The target is a head-tail adaptor protein, or possibly one domain of it: MGLVEQVYSAAANAGLTVRCRWFPAGGGAAQTRQVGFTAPDDTALDGLTLNTDYAITYPASVFVGLAVRDTVNVSGVTYQVRDVRALGDGTEMRAKLTRL

The starting design is a 67-residue minibinder: SRSAAAARRLAEIARRYERRPGEEPDYDLIDRYAPEMSLDEIRALIREFPGQRKFAEAMRETLRARQ

Predicted structure:
């Protein structure tokens, strides 16, 4: 188990992660993992923000193959994956979501 | 059929959760078997276990993702 996976395991044990379910668009088995979840940044409010940047972060060893147009569910809310990119040295991923 | 076998497997699992209300469902098993079920089978399973809120919600999440 690599360092990033250990950090996420510790964060999950501390209650700092949320359950995320990934449903691949092409079908097949779903996967359920603990991920980091971020809501839109309120500090940029010049008015009501209707298009919000939700995102999940997770170890690159998790949700392998997660792609744009896949569906994820975070805490009962369904999102579509809009963008996926690797962070830092490529051991961590971030996927931006649109709430459905 | 594969869908019927998956449905039977998840029904067996759901029956165990009836004895432990409030316990989180086993998402690994739901994730593995629910995608193999027809939409009608998923709906039937939800109706069969109405008192299992967390199981039913996990199945509804699957249903929404496939629709």
């Amino acid at each position: 188990m690599g360092l990033v996976e250990q950090v996420y395991s510790a964060a999950a044990n501390a209650g700092l992660t949320v359950r995320c379910r990934w449903f691949p668009a092409g079908g097949g088995a779903a996967q359920t993992r603990q991920v980091g979840f971020t809501a839109p940044d309120d500090t940029a409010l010049d008015g009501l923000t209707l298009n919000t940047d939700y995102a999940i972060t997770y170890p690159a060893s998790v949700f392998v193959g997660l792609a744009v147009r896949d569906t994820v569910n975070v805490s009962g809310v369904t999102y579509q994956v809009r963008d996926v990119r690797a962070l830092g040295d490529g051991t961590e991923m971030r996927a931006k979501l649109t709430r459905l | 059929s594969r869908s019927a076998a998956a449905a039977r497997r998840l029904a067996e699992i759901a029956r165990r959760y009836e004895r432990r209300p409030g316990e989180e469902p086993d998402y690994d098993l739901i994730d593995r078997y629910a995608p193999e079920m027809s939409l009608d089978e998923i709906r039937a399973l939800i109706r069969e276990f109405p008192g299992q809120r967390k199981f039913a919600e996990a199945m509804r999440e699957t249903l929404r993702a496939r629709q």

The site spans the target's strand residues Arg19, Arg21, Phe23, Gln31, Thr32 and Asn73, and a loop carrying Gly28, Ala29 and Ala30. The binder meets it with Glu24 from a loop, Tyr27, Asp31 and Pro35 from helix 2, and Ala58, Glu61, Thr62 and Ala65 from helix 4. All structures and outcomes here are computer predictions, with nothing measured. Edits are always to the binder, and each design is built from and compared with the best design so far.

The first design changes proline 35 to valine and leucine 39 to proline, and is expected to be a stronger binder. Val35 rests against target Gly28 and Ala29 as proline did, while position 39, in helix 3, has no lasting target contact. Binder Asp31 gives up its contact with target Gln31 and its hydrogen bonds to the backbone of Ala30 and Thr32. Binder Asp28 now bonds to that Thr32 backbone and forms a salt bridge with target Arg33. Valine, which can donate a backbone hydrogen bond that proline cannot, may let helix 2 settle differently, but either edit could be responsible. Both carry forward.

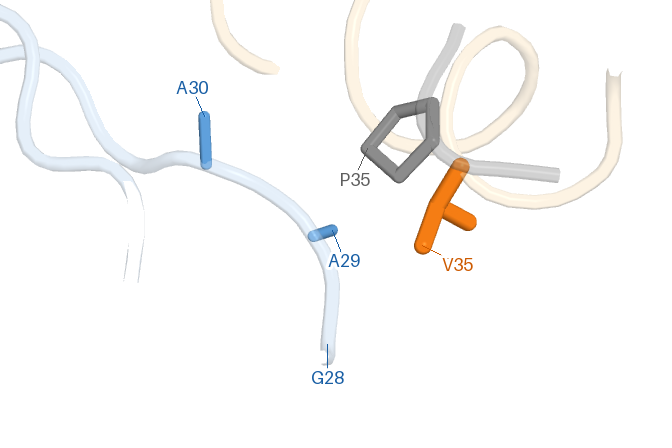
Proline 35 to valine beside target Gly28, Ala29 and Ala30, with the old side chain gray, the new one orange and target residues blue. Only one of the repeated predictions is pictured each time, with dashes for its possible hydrogen bonds; the text counts only contacts that most of the models share.

Next come alanine 11 to serine, glutamine 52 to alanine and threonine 62 to valine, and computed binding goes up. Positions 11 and 52 make no steady contact with the target. Val62 only grazes target Arg21 and Phe23, as Thr62 did after the previous edits, and binder Tyr27 loses a hydrogen bond to target Arg19. A nonpolar side chain may suit the neighborhood of Phe23, but the contacts do not explain the gain. All three edits are kept, making this the best design so far.

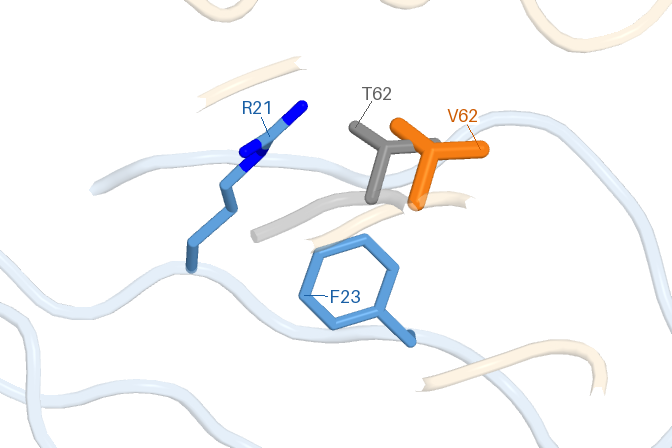
Threonine 62 to valine near target Arg21 and Phe23.

Changing tyrosine 27 to tryptophan and aspartate 28 to serine is expected to hurt badly, and the binder can no longer be placed reliably. Tyr27 lies against target Arg19, Arg21 and Thr32, where a larger ring may not fit. Serine lacks the charge that pairs Asp28 with target Arg33.

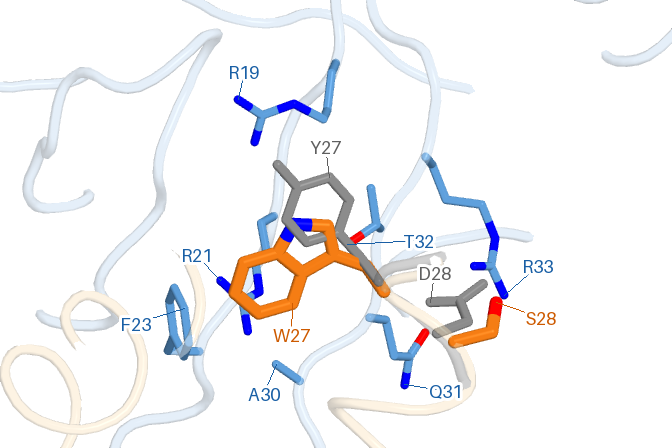
Tyrosine 27 to tryptophan and aspartate 28 to serine, laid onto the earlier pose near target Arg19, Arg21, Thr32 and Arg33.

With arginine 32 to glutamate, glutamate 41 to aspartate and glutamate 61 to glutamine, computed binding is about level. Gln61 trades the salt bridge with target Arg21 for hydrogen bonds to Arg21 and Asn73, and binder Arg64 comes to rest on target Thr78. Position 32 loses a faint touch on target Ala29, and position 41 stays out of contact. Hydrogen bonding seems able to stand in for charge at position 61, but the edits are not kept.

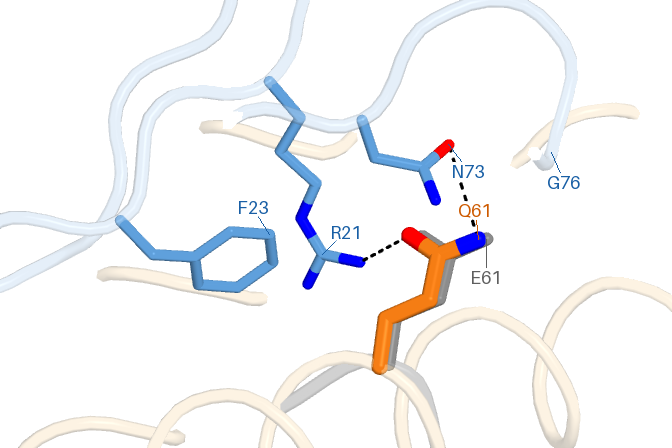
Glutamate 61 to glutamine among target Arg21, Phe23, Asn73 and Gly76.

Aspartate 31 to methionine, valine 35 to tyrosine and glutamate 61 to tyrosine are together predicted to weaken binding sharply, leaving no dependable placement. Asp31 and Glu61 both form salt bridges with target Arg21, and neither replacement is charged. Tyr35 may also crowd the target loop at Gly28 and Ala29.

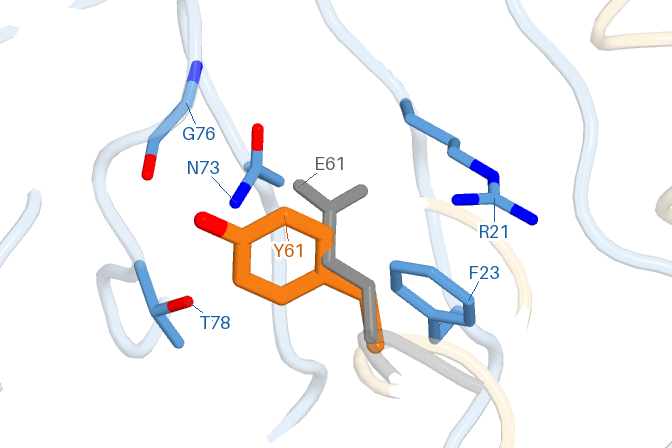
Glutamate 61 to tyrosine, laid onto the earlier pose near target Arg21, Phe23 and Asn73.

A design with valine 35 to isoleucine and alanine 65 to glutamate is expected to be a much weaker binder, with its position on the target uncertain. Ala65 sets a methyl group against target Phe23, and a carboxylate is probably a poor partner for that ring. Isoleucine adds only one carbon beside the target loop, though its share of the loss is unknown.

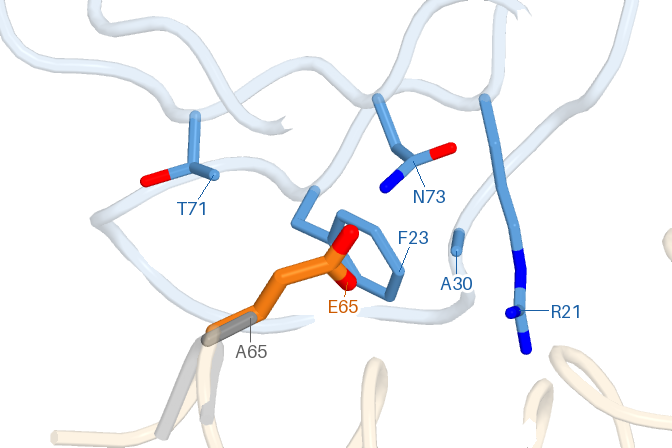
Alanine 65 to glutamate, laid onto the earlier pose near target Arg21, Phe23 and Asn73.

Tyrosine 27 to leucine with aspartate 31 to isoleucine is expected to reduce affinity greatly, and no trustworthy complex emerges. Leucine lacks the flat ring that lies along target Arg19 and Arg21. Isoleucine might still touch target Ala30, but cannot pair with Arg21 as Asp31 does. Nonpolar bulk alone seems a poor match for these arginines.

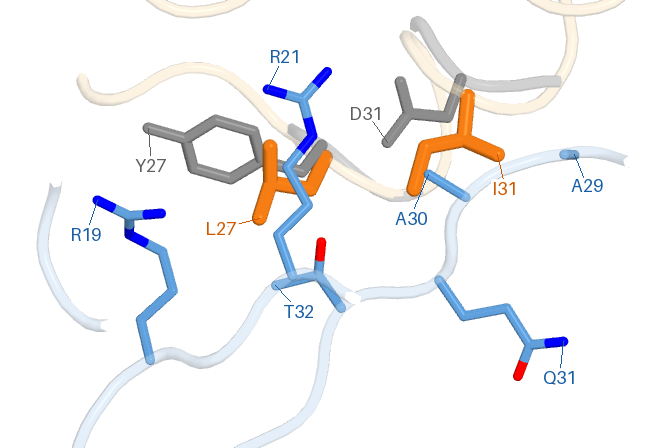
Tyrosine 27 to leucine and aspartate 31 to isoleucine, laid onto the earlier pose near target Arg19, Arg21, Ala30 and Thr32.

When the edits are aspartate 31 to asparagine and alanine 58 to leucine, computed binding goes down steeply and the docking becomes unreliable. Asparagine keeps the shape of Asp31 but drops the charge facing target Arg21. Ala58 hydrogen-bonds to the same arginine through its backbone, a close approach that leucine could obstruct. Either effect might be enough.

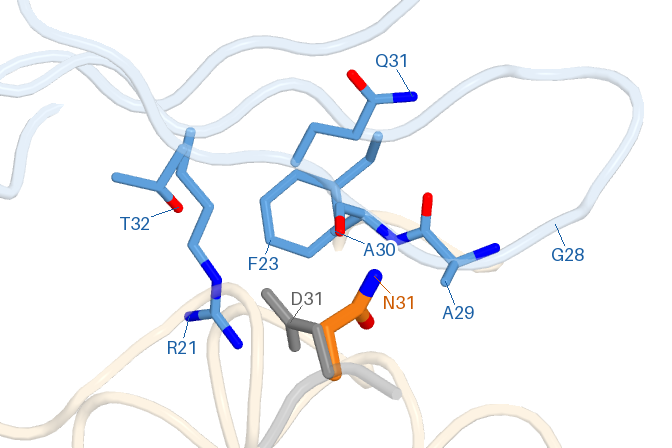
Aspartate 31 to asparagine, laid onto the earlier pose near target Arg21, Ala30 and Thr32.

The pair aspartate 28 to glutamate and valine 35 to arginine is expected to hurt severely, with no clear way for the binder to sit. Glutamate keeps the charge, but its extra length may spoil the fit between target Arg33 and the Thr32 backbone. Arginine puts a long, charged chain where valine meets the small target residues Gly28 and Ala29.

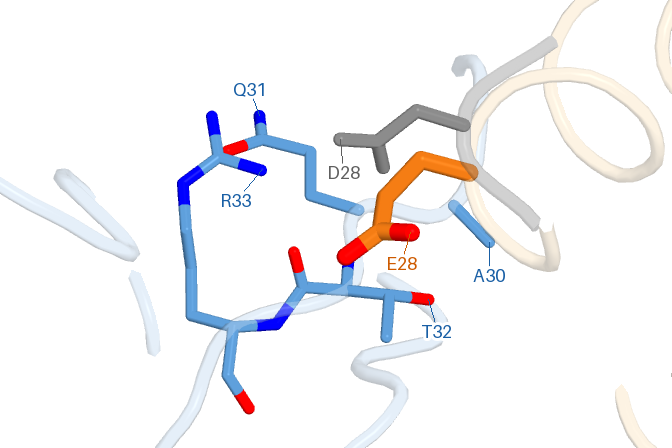
Aspartate 28 to glutamate, laid onto the earlier pose near target Thr32 and Arg33.

Tyrosine 27 to asparagine, arginine 32 to methionine and methionine 59 to glutamate give what is expected to be a far weaker binder, one that cannot be docked with confidence. Binder Arg32 and Met59 only brush target Ala29 and Arg21, respectively. Losing the broad contact of Tyr27 is the more obvious suspect, although a charge at position 59 could also disturb the binder's fold.

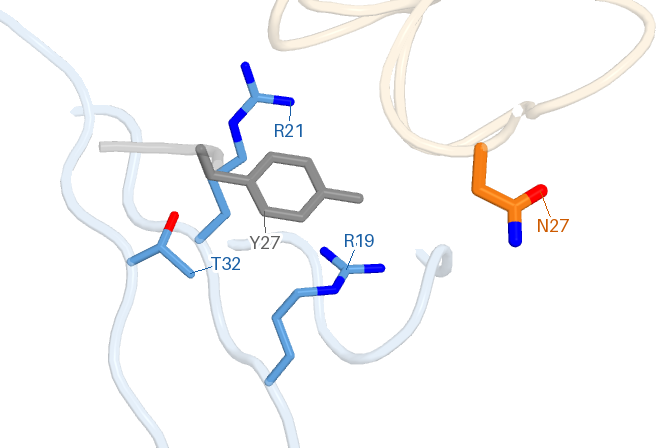
Tyrosine 27 to asparagine, laid onto the earlier pose near target Arg19, Arg21 and Thr32.

Combining tyrosine 27 to phenylalanine with glutamate 61 to arginine is predicted to weaken binding greatly, and the arrangement of the complex is left in doubt. Phenylalanine keeps the ring and loses only the hydroxyl. Arg61, however, sets a positive charge against target Arg21 where there was a salt bridge. Repulsion is a plausible cause, so this does not show that the hydroxyl is needed.

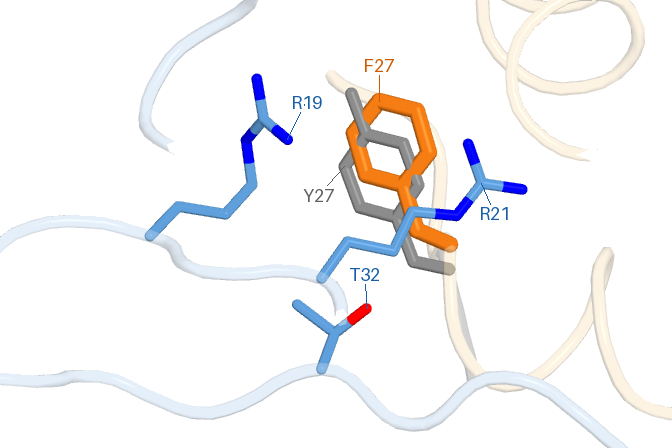
Tyrosine 27 to phenylalanine, laid onto the earlier pose near target Arg19, Arg21 and Thr32.

With tyrosine 27 to arginine, aspartate 28 to histidine and aspartate 31 to glutamate, computed binding goes far down and no placement is convincing. Helix 2 gains a positive charge beside target Arg19 and Arg21 and loses the acid paired with target Arg33. Glu31 remains acidic, but may reach too far for the original salt bridge.

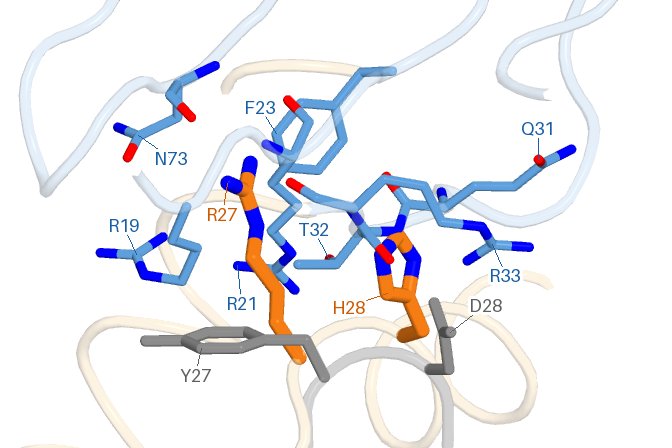
Tyrosine 27 to arginine and aspartate 28 to histidine, laid onto the earlier pose near target Arg19, Arg21, Thr32 and Arg33.

Valine 35 to tryptophan plus glutamate 61 to tyrosine is expected to reduce affinity sharply, again without a reliable complex. Large rings replace both the compact contact with target Gly28 and Ala29 and a salt bridge to target Arg21. Asp31 is unchanged this time, so keeping it evidently does not offset these edits.

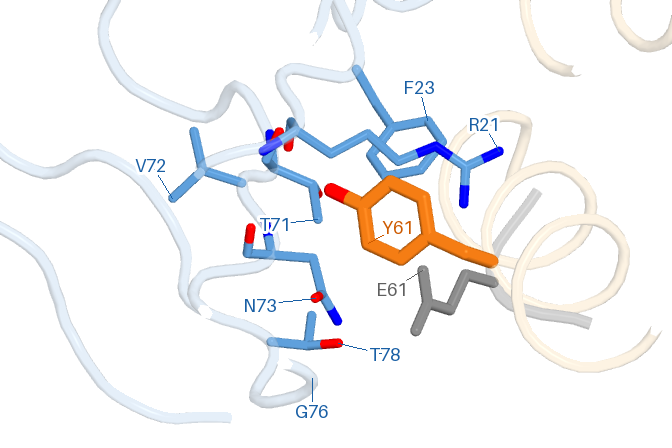
Glutamate 61 to tyrosine, laid onto the earlier pose near target Arg21, Phe23, Asn73 and Thr78.

Alanine 5 to glutamate, glutamate 23 to lysine and valine 35 to alanine are expected to neither help nor hurt appreciably. Binder positions 5 and 23 have no steady target contact. Ala35 still meets target Ala29 but loses Gly28, while binder Val62 settles against target Phe23 and binder Arg64 touches and hydrogen-bonds to target Thr78. A smaller residue appears acceptable at position 35, perhaps helped by those gains. The edits are not carried forward.

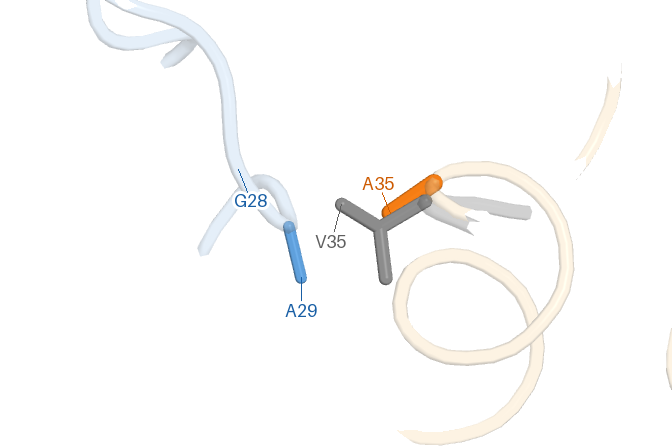
Valine 35 to alanine beside target Gly28 and Ala29.

After glutamate 24 to serine, arginine 32 to lysine and valine 62 to leucine, computed binding is essentially unchanged. Ser24 gives up the salt bridge with target Arg19, Lys32 no longer brushes target Ala29, and Leu62 reaches further to lie against target Phe23. Either the salt bridge matters little or the new nonpolar contact makes up for it. The best design so far stands.

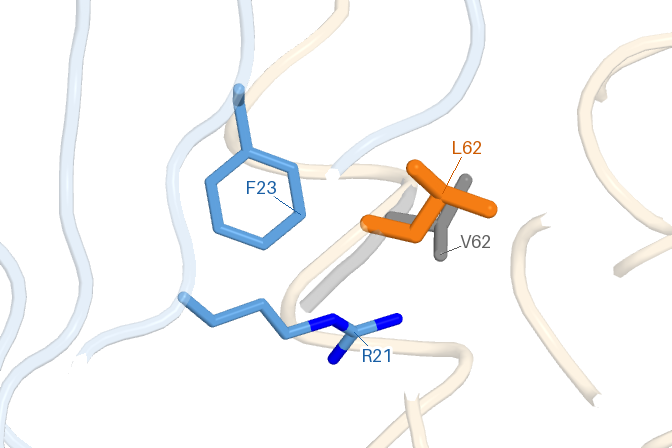
Valine 62 to leucine near target Arg21 and Phe23.

Isoleucine 30 to valine with threonine restored at position 62 (valine 62 to threonine) is predicted to weaken binding substantially. The binder shifts on the target, both positions lose their light touch on target Arg21, and position 62 also leaves target Phe23. Binder Asp28 loses its hydrogen bond to the target Thr32 backbone. Earlier designs accommodate Thr62, so the shorter side chain at 30, or the combination, may be unsettling the helices.

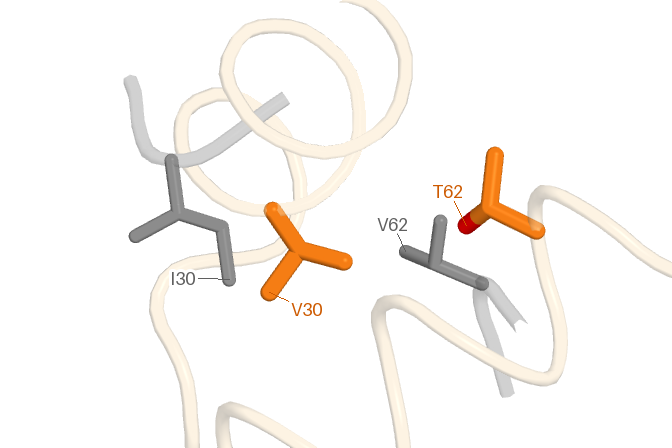
Isoleucine 30 to valine and valine 62 to threonine, with the old binder laid onto the new pose and no target residue close enough to draw.

A design carrying glutamate 24 to tyrosine, aspartate 31 to phenylalanine and valine 35 to glutamine is expected to be a much weaker binder, and its docking is unresolved. The salt bridges these acids make with target Arg19 and Arg21 are no longer possible, and a longer polar chain faces the target loop. Since a design with Ser24 holds level, lost charge at 24 is unlikely to be the whole explanation.

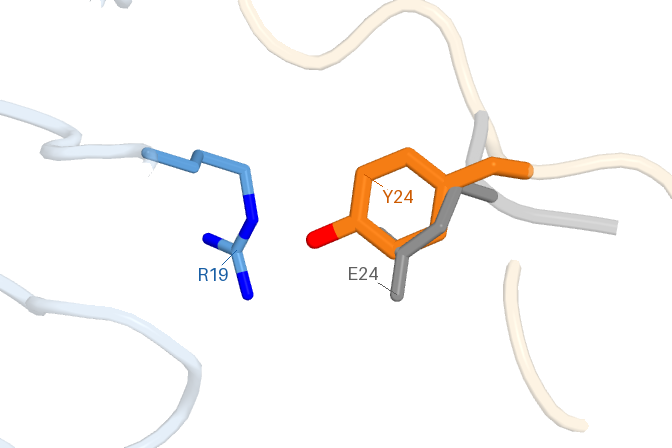
Glutamate 24 to tyrosine, laid onto the earlier pose near target Arg19.

Valine 35 to asparagine, glutamate 61 to threonine and alanine 65 to isoleucine are expected to hurt greatly, with no credible placement. Threonine is probably too short to reach target Arg21 as glutamate and glutamine do. Isoleucine may crowd target Phe23, and asparagine makes the contact with target Gly28 and Ala29 polar.

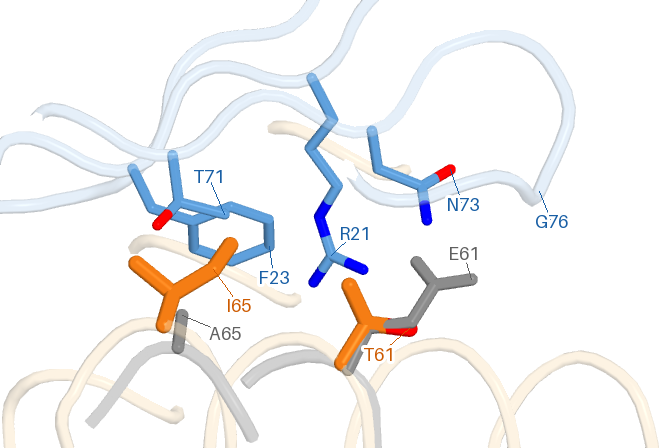
Glutamate 61 to threonine and alanine 65 to isoleucine, laid onto the earlier pose near target Arg21, Phe23 and Asn73.

The best design overall is the second, which adds Ser11, Val35, Pro39, Ala52 and Val62 to the starting design. Its interface is modelled with confidence, and it is expected to be a far stronger binder than the start.

Its sequence is: SRSAAAARRLSEIARRYERRPGEEPDYDLIDRYAVEMSPDEIRALIREFPGARKFAEAMREVLRARQ

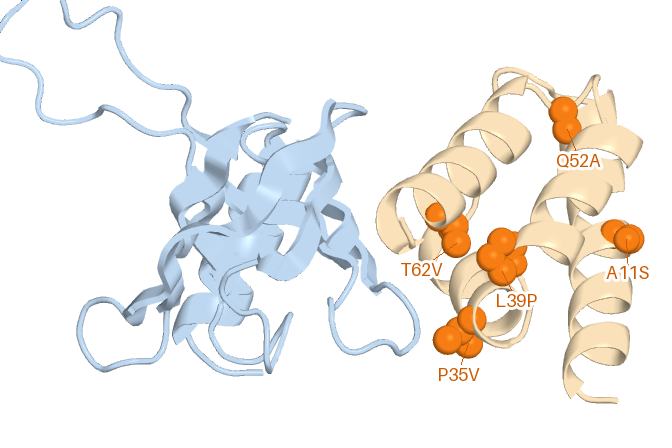
The whole final complex, with the target pale blue, the binder pale orange and side chains that differ from the start as orange spheres.

The predictions favor a binder that answers the target's arginines with acids and keeps its nonpolar contacts compact. Target Arg21 is the hub, met by binder Asp31, the backbone of Ala58, and a long acid or amide, glutamate or glutamine, at position 61. Binder Tyr27 covers target Arg19, Arg21 and Thr32, and binder Asp28 links target Arg33 with the Thr32 backbone. The Glu24 salt bridge to target Arg19 appears more negotiable. The target's Gly28 and Ala29 loop suits valine or alanine at position 35, while target Phe23 suits alanine at 65 and valine or leucine at 62, with Ile30 best retained in the binder.

The predictions disfavor replacing Tyr27, Asp28 or Asp31, facing the arginines with positive charge, and putting larger or polar side chains at 35, 58 or 65. Because every design combines edits, these are patterns across designs, and no single substitution is shown to be responsible.